User: The target is ribonuclease HI from an unclassified Mycobacterium: MTDVVVIHTDGGCRPNPGPGGWGAVLRMRQHVREMCGGEAGSTSNNRMELTAPIMALEALTRPVSVHLYTDSTYVRNGITQWVAGWERNGWLTAAKQPVKNVDLWQRLQIACARHQVEWFWVKG

The starting antibody Fv, numbered sequentially along each chain, is: VH: EVQLVESGGGLVQPGGSLRLSCAASGFTVRTRVMHWVRQAPGKGLEWVASIILLAGDTSYADSVKGRFTISADTSKNTAYLQMNSLRAEDTAVYYCARLLLGLLRFYNGLDYWGQGTLVTVSS VL: DIQMTQSPSSLSASVGDRVTITCRASQSINSRLAWYQQKPGKAPKLLIYSADTLQSGVPSRFSGSRSGTDFTLTISSLQPEDFATYYCQQSLKGIGPWTFGQGTKVEIK

Predicted structure:
């Protein structure tokens, strides 16, 4: 049986856009690590919701299996519906404008590539 | 359009060194995982090395560990393979390739390959 | 190291035949397996990733399947352009070490 790191994430801004924060709880067996951060400048809910899983995955020092929980509809829709198409069309919207948060989406792709990540969607 | 162009192959004596280049266009190497794969004449494919530039992570096949170094230069959008202490068994066509990235499924195939560059190690 | 044992090493078939190539992993690799086609003098071309997912632009006559550590590439109706060598490749760890099967040469009668 291979150990799995369980990660729960959260993020948001108030107001949106505005100052924001993110948090993550990483759990493997009885070991727990809490992480958090903030952005004093202007950011968005979506950016914080992406930042949380990125920061948690990047904190893992070796390749591991991960069960990653998020309540973000934005993250869910990107992962399940949008990113594959954006990769094919060069990260453009239907209106041929640059996709928002490409920097964080690409950073998330790399963070996931290092590990074995399985996503779990939870109600907020 | 995505392209990968290898260069730097040639004839070298055993114990010698070569540096291979993989110039990328149509995407940025900084945000991808790049691989080197080789194929000896008349033989199958052998994975050699990989790099995640953003994470600073590299991985090597046991057959080249300690002799080969993979690297990249983001300003030139180019990946490199430094090959030292070359042996006859390193004779091969060397391909660079890009990892197909995914978030929901593990899209773990090499979706674009260069044309390859031949390295011949003989005395 | 994870060994990928590919069979057969070569085969001959006629246009229209159903062709099956198998690949066995020495340990569990989940569905982290890709199939490649390589024609003489050319770089490999990705056909299948994640064991069963067809790469964009690849004809639907190609398919992949998994049963435990056994993986199968099927060409439902062999075409003249399918003359090539086929390789499986495991990618259990995200950046390596990766391994390829030894290849299967498909010859058209």
């Amino acid at each position: 049986m291979t150990d799995v790191v369980v990660i729960h994430t959260d993020g948001g801004c108030r107001p949106n856009p505005g100052p924001g924060g993110w948090g993550a709880v990483l759990r493997m067996r009885q070991h727990v690590r809490e992480m958090c951060g903030g952005e004093a400048g202007s950011t968005s809910n979506n950016r914080m919701e992406l930042t949380a899983p990125i920061m948690a995955l990047e904190a893992l020092t070796r390749p591991v299996s991960v069960h990653l929980y998020t309540d973000s509809t934005y993250v869910r829709n990107g992962i399940t519906q949008w990113v594959a198409g954006w990769e094919r069309n060069g990260w453009l919207t239907a209106a041929k404008q640059p996709v928002k948060n490409v920097d964080l989406w690409q950073r998330l792709q790399i963070a996931c590539a290092r590990h074995q990540v399985e996503w779990f969607w939870v109600k907020g | 359009e995505v392209q990968l162009v290898e260069s730097g192959g040639g004839l070298v004596q055993p114990g010698g060194s070569l540096r291979l280049s993989c110039a990328a266009s149509g995407f940025t190497v900084r945000t991808r995982v790049m691989h080197w794969v080789r194929q000896a004449p008349g033989k199958g494919l052998e994975w050699v090395a990989s790099i995640i530039l953003l994470a600073g992570d590299t991985s090597y096949a046991d057959s080249v560990k300690g002799r080969f170094t993979i690297s990249a230069d983001t300003s030139k959008n180019t990946a490199y393979l430094q090959m030292n202490s070359l042996r006859a068994e390193d004779t091969a066509v060397y391909y660079c390739a890009r990892l197909l990235l995914g978030l929901l499924r593990f899209y773990n195939g090499l979706d674009y390959w260069g044309q390859g560059t031949l390295v011949t190690v003989s005395s | 190291d994870i060994q990928m044992t590919q069979s057969p090493s070569s085969l001959s078939a006629s246009v229209g035949d159903r062709v099956t190539i198998t690949c066995r992993a020495s340990q569990s690799i989940n569905s982290r397996l890709a199939w490649y086609q390589q024609k003489p003098g050319k770089a490999p071309k990705l056909l299948i990733y994640s064991a069963d997912t067809l790469q964009s632009g690849v004809p639907s006559r190609f398919s992949g399947s998994r049963s435990g550590t056994d993986f199968t590439l099927t060409i439902s109706s062999l075409q003249p352009e399918d003359f090539a060598t086929y390789y499986c490749q495991q990618s259990l760890k995200g950046i390596g070490p990766w391994t390829f099967g030894q290849g299967t040469k498909v010859e058209i009668k």

Expert: All structures and binding effects here are computational predictions, not experimental measurements.

User: Is binding diminished by heavy-chain I to F at position 52, L to N at 101 and F to V at 106, with light-chain L to F at 92?

Expert: Yes, predicted binding is greatly diminished, so the start remains the working design. There, heavy-chain I52 and L101 rest on the target's Q109, I110 and R114 helix surface, while heavy-chain F106 and light-chain L92 meet its strand at Q116. The candidate has no reliable pose, so no single change can be blamed.

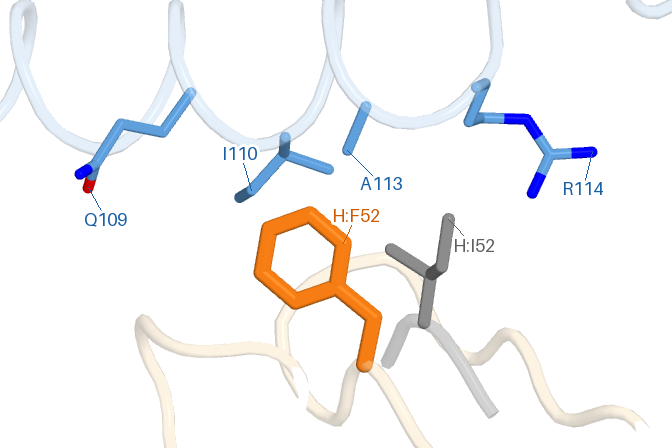
Heavy-chain I to F at 52 near target Q109, I110, A113 and R114, with the old side chain gray, the new orange and the target blue. The close-ups each come from a single predicted structure, whose polar contacts are dashed; the text counts only contacts that most of the models share.

User: Do heavy-chain R to K at position 32 and D to F at 57 improve or spoil binding?

Expert: They are predicted to spoil it and are dropped. Heavy-chain R32 and D57 form salt bridges with target E87 and R114. Lysine keeps its charge but phenylalanine cannot replace the acid, a plausible cost, though the candidate's placement is uncertain.

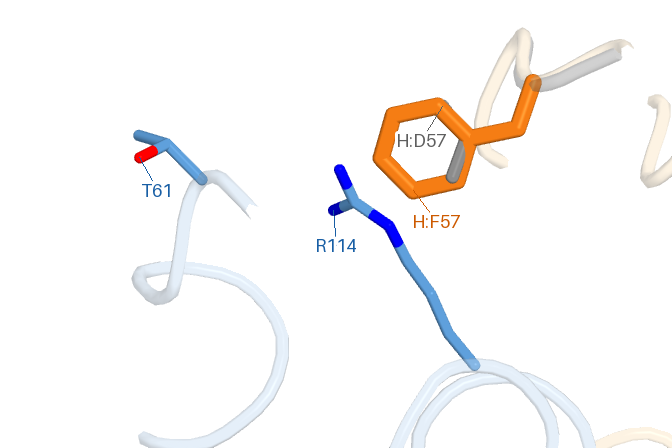
Heavy-chain D to F at 57, laid onto the earlier pose, near target T61 and R114.

User: Assume heavy-chain T to V at position 31, D to E at 57 and Y to F at 107, plus light-chain K to N at 93. Does binding drop?

Expert: No, it's predicted to rise, and all four enter the working design. Heavy-chain V31 settles against target Q106, which threonine only grazed, and E57 preserves the salt bridge to target R114. Heavy-chain F107 and light-chain N93 gain contact with target A113 and P63, respectively. Light-chain G94 also gains a backbone-to-backbone hydrogen bond with A113. The credit cannot be divided.

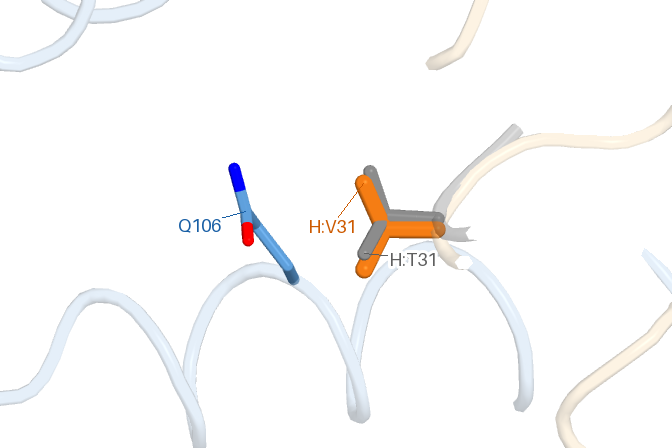
Heavy-chain T to V at 31 beside target Q106.

User: Is it true that heavy-chain A to L at position 55 leaves binding unaffected?

Expert: No, predicted binding rises, and the change stays. Alanine in this CDR-H2 position has no stable contact, whereas leucine reaches target E58 and I110, and neighboring heavy-chain L54 now leans on target R107. The longer nonpolar side chain probably covers helix surface that alanine leaves open.

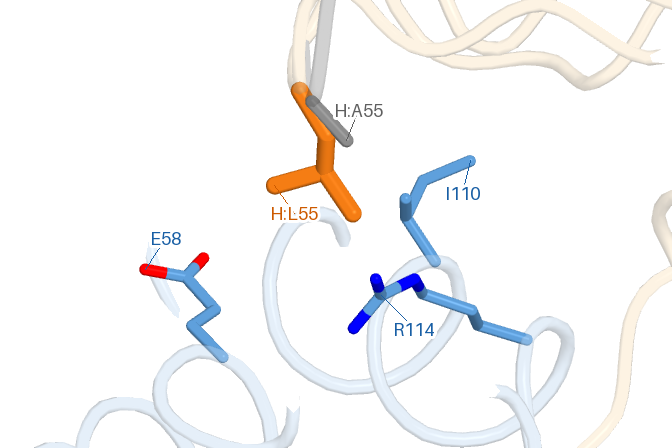
Heavy-chain A to L at 55 with target E58, I110 and R114.

User: Is binding diminished with heavy-chain L to W at position 103?

Expert: Yes, greatly, in the prediction, so leucine stays. At this CDR-H3 position it nestles among target I79, V83, W105, L108, Q109 and C112, and makes a backbone hydrogen bond to W119. Tryptophan loses C112 and that bond, suggesting it is too bulky to sit properly in this largely hydrophobic pocket.

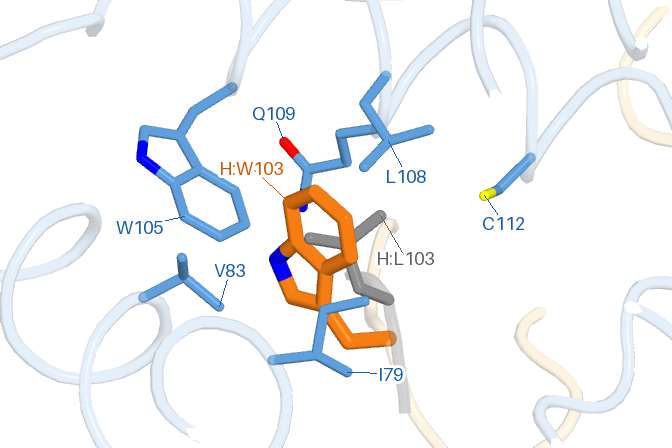
Heavy-chain L to W at 103 among target I79, V83, W105, L108, Q109 and C112.

User: Do heavy-chain V to N at position 31, L to V at 55, L to T at 104 and F to L at 106 help or hurt?

Expert: They hurt predicted binding badly and are discarded. The original residues touch target Q106, E58 and I110, I79 and T80, and Q116, respectively. Smaller or more polar replacements may weaken several patches at once, but the model offers no dependable pose to check.

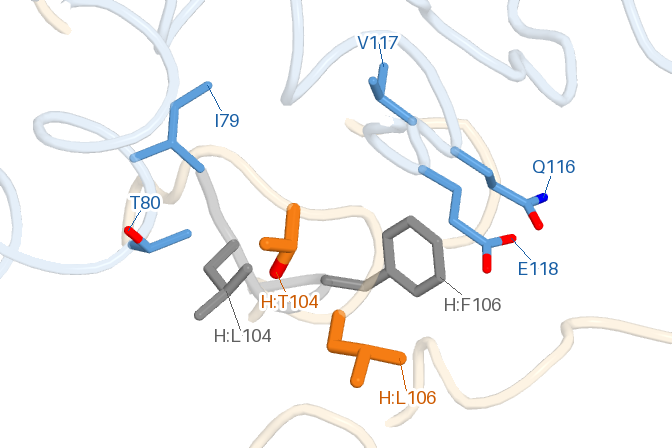
Heavy-chain L to T at 104 and F to L at 106 near target I79, T80, Q116, V117 and E118.

User: Assume heavy-chain F to P at position 106 and light-chain T to S at 53. Does binding drop?

Expert: No, it's predicted to stay about level, and the working design stands. Proline gives up phenylalanine's contact with target Q116, and light-chain L92 loses its backbone hydrogen bond there. Light-chain position 53 has no lasting contact either way. The aromatic ring appears dispensable.

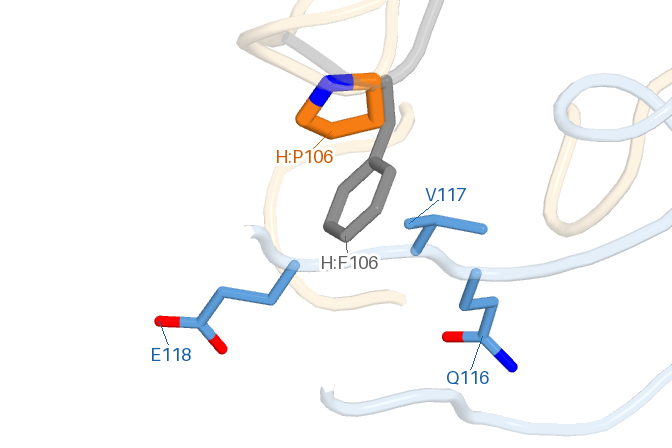
Heavy-chain F to P at 106 near target Q116, V117 and E118.

User: Would heavy-chain G to L at position 102 and L to N at 103, with light-chain R to Q at 32 and G to N at 94, leave binding unaffected?

Expert: No, predicted binding falls sharply, so none is kept. Heavy-chain L102 gains target A84, and light-chain Q32 and N94 hydrogen-bond to the target, as their predecessors do. But heavy-chain N103 only brushes target I79 and V83. Trading the pocket's leucine for a polar amide is the likeliest cause, though it is not isolated.

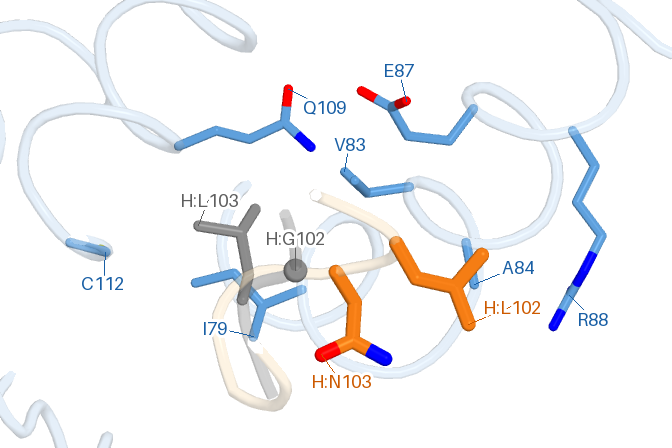
Heavy-chain L to N at 103 and G to L at 102 near target I79, V83, A84, E87, R88, Q109 and C112.

User: Is binding diminished by heavy-chain L to R at position 100 and F to P at 106?

Expert: No, it is predicted to be enhanced, and both join the working design. Neither new residue holds a stable target contact, and the phenylalanine's contact with target Q116 disappears, so contacts don't explain the gain. The earlier level result with proline hints that arginine contributes, perhaps through loop shape.

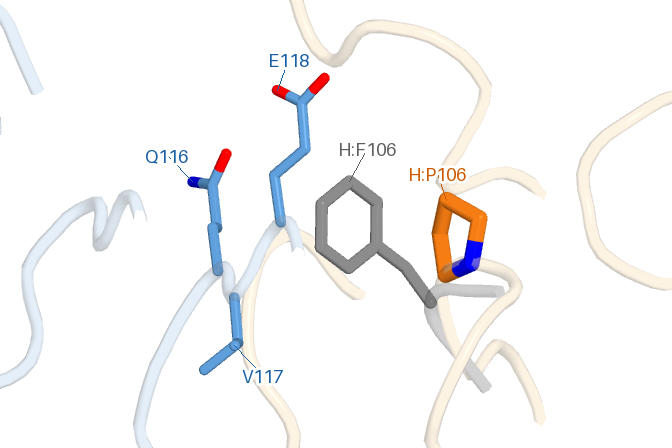
Heavy-chain F to P at 106 beside target Q116, V117 and E118.

User: Do heavy-chain L to M at position 101 and L to Y at 103, with light-chain N to M at 30 and R to I at 32, improve or spoil binding?

Expert: They spoil predicted binding severely and are set aside. Heavy-chain L101 and L103 contact target Q109 and the pocket, while the light-chain pair lies by target Q116. No trustworthy pose emerges, but tyrosine may crowd the pocket as tryptophan seems to.

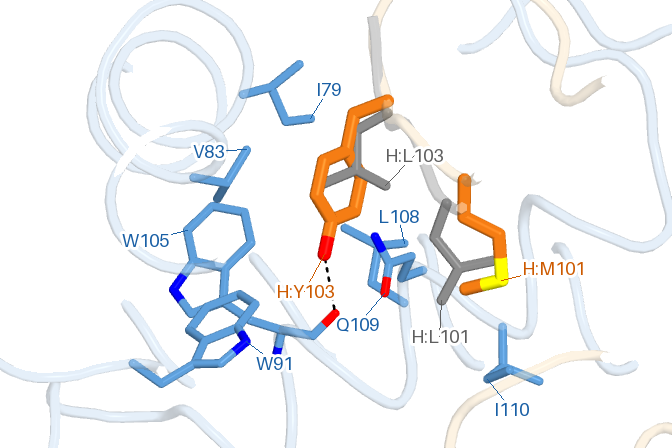
Heavy-chain L to Y at 103 and L to M at 101 near target I79, V83, W91, W105, L108, Q109 and I110.

User: Assume heavy-chain R to S at position 30 and light-chain L to Y at 92. Does binding drop?

Expert: Yes, it's predicted to drop, so neither is adopted. Heavy-chain position 30 makes no steady contact in either form. Light-chain Y92 only skims target Q116, where leucine packs, and light-chain G94 loses its bond to target A113. CDR-L3 may sit less snugly in this combination.

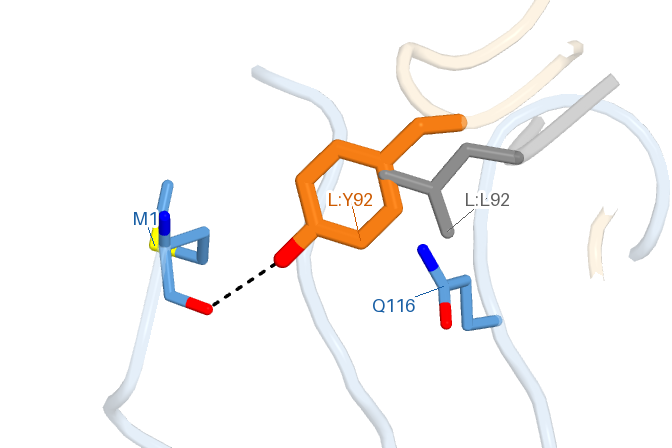
Light-chain L to Y at 92 near target M1 and Q116.

User: Is it true that heavy-chain L to H at position 55 and F to V at 107 leave binding unaffected?

Expert: No, predicted binding drops, and the working design holds. Heavy-chain H55 keeps target E58 but loses I110 and R114, which fits a preference for a long aliphatic side chain. Heavy-chain V107 gains contact with target A113, yet light-chain G94 loses its bond there.

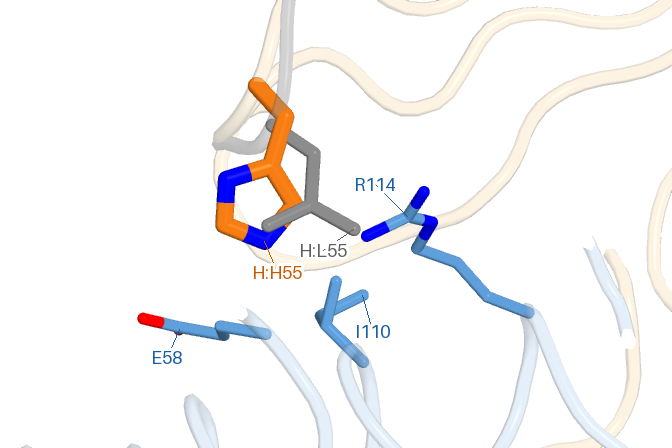
Heavy-chain L to H at 55 with target E58, I110 and R114.

User: Is binding diminished by heavy-chain N to G at position 108, with light-chain I to D at 29, N to K at 30 and L to Y at 92?

Expert: No, predicted binding is enhanced, and all four carry forward. Light-chain N30 hardly reaches target Q116, whereas the longer K30 hydrogen-bonds to target S65 and makes a backbone bond to Q116. Light-chain Y92 trades leucine's packing for another backbone bond to Q116, so tyrosine's effect seems to depend on context. Heavy-chain 108 and light-chain 29 remain without stable contacts.

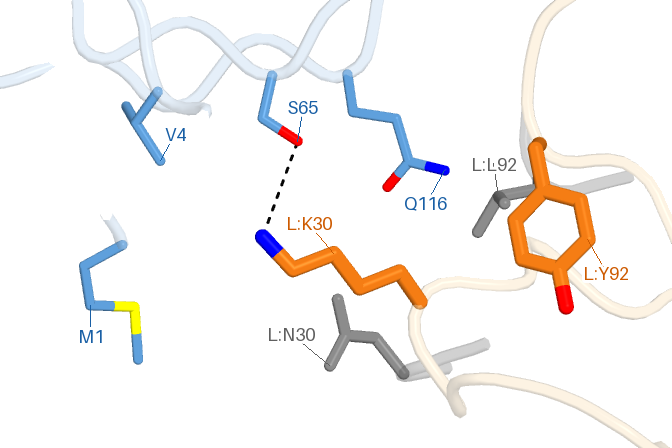
Light-chain L to Y at 92 and N to K at 30 near target M1, V4, S65 and Q116.

User: Do heavy-chain L to V at position 103 and light-chain K to E at 30 help or hurt?

Expert: They are predicted to hurt and are not retained. The shorter heavy-chain V103 touches target I79, V83, L108 and W119 but loses W105, Q109, C112 and the backbone bond. Light-chain E30 loses both of lysine's hydrogen bonds. Either loss could account for the decline.

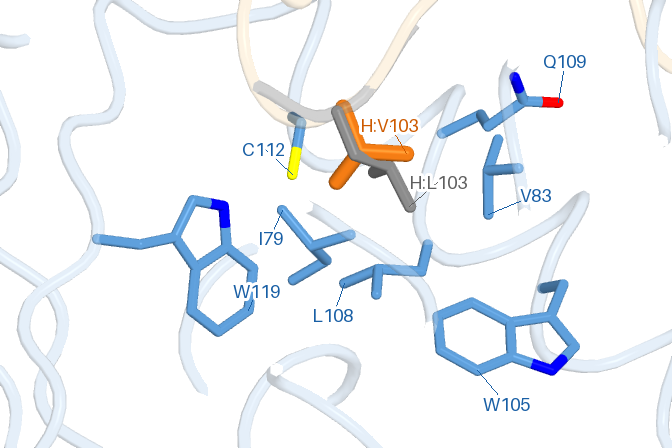
Heavy-chain L to V at 103 among target I79, V83, W105, L108, Q109, C112 and W119.

User: Assume heavy-chain L to P at position 104 and light-chain G to L at 94. Does binding drop?

Expert: Yes, it's predicted to drop steeply, so both are left out. Heavy-chain P104 retains little of leucine's contact with target I79. Light-chain L94 lies against target A113 and R114 but loses glycine's backbone bond. Although heavy-chain P106 gains A113, heavy-chain I52, L55 and L103 lose their links to target R114, E58 and W119, respectively, suggesting a wider shift.

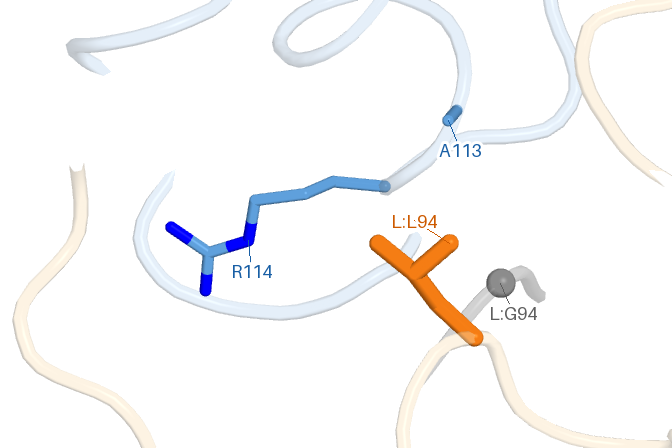
Light-chain G to L at 94 beside target A113 and R114.

User: Would heavy-chain R to Q at position 32 and L to I at 101, with light-chain R to K at 32 and Y to L at 92, leave binding unaffected?

Expert: No, predicted binding drops, and the working design is unchanged. Neutral heavy-chain Q32 loses the salt bridge to target E87, I101 only grazes target Q109 and its surroundings, and L103 loses target C112. Light-chain K32 loses arginine's faint contacts, while L92 keeps the backbone bond to target Q116. Heavy-chain F107 gains Q116, apparently without compensating.

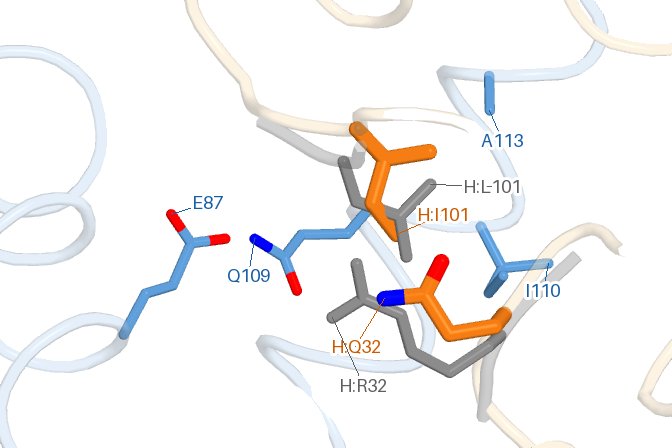
Heavy-chain L to I at 101 and R to Q at 32 near target E87, Q109, I110 and A113.

User: Which design comes out best, and what does this target want from a binder?

Expert: The best is the working design that introduces light-chain K30, with a confident modelled interface and predicted binding far better than the start: VH: EVQLVESGGGLVQPGGSLRLSCAASGFTVRVRVMHWVRQAPGKGLEWVASIILLLGETSYADSVKGRFTISADTSKNTAYLQMNSLRAEDTAVYYCARLRLGLLRPFGGLDYWGQGTLVTVSS VL: DIQMTQSPSSLSASVGDRVTITCRASQSDKSRLAWYQQKPGKAPKLLIYSADTLQSGVPSRFSGSRSGTDFTLTISSLQPEDFATYYCQQSYNGIGPWTFGQGTKVEIK

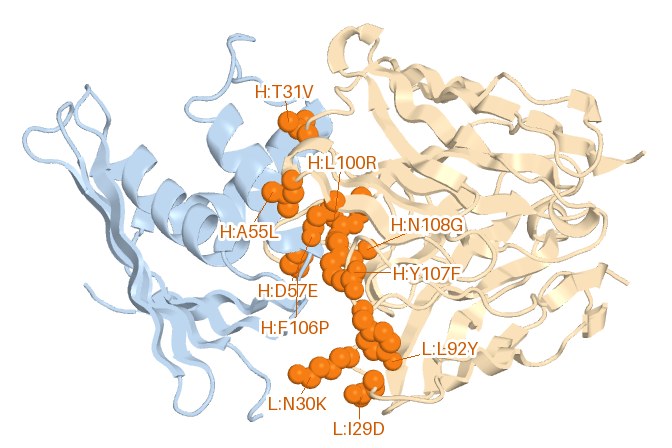
The final complex, with the target pale blue, the binder pale orange and side chains differing from the start as orange spheres.

The predictions favor leucine at heavy-chain 103, filling the pocket around target I79, V83, W105, L108 and C112; every candidate with an aromatic, smaller or polar residue there fares worse. They favor aliphatic side chains at heavy-chain 31, 52, 54, 55 and 101 along the target helix from Q106 to R114, and at 104 beside I79. Heavy-chain R32 and an acid at 57 complement target E87 and R114.

On the light chain, they favor K30 reaching target S65, backbone bonds from positions 30 and 92 to Q116, and glycine at 94 bonding to A113. They disfavor shrinking the nonpolar contacts on the helix, removing the salt bridges or disturbing the bond to A113. Only the leucine preferences at heavy-chain 55 and 103 have support from single changes; the rest is inferred from combinations.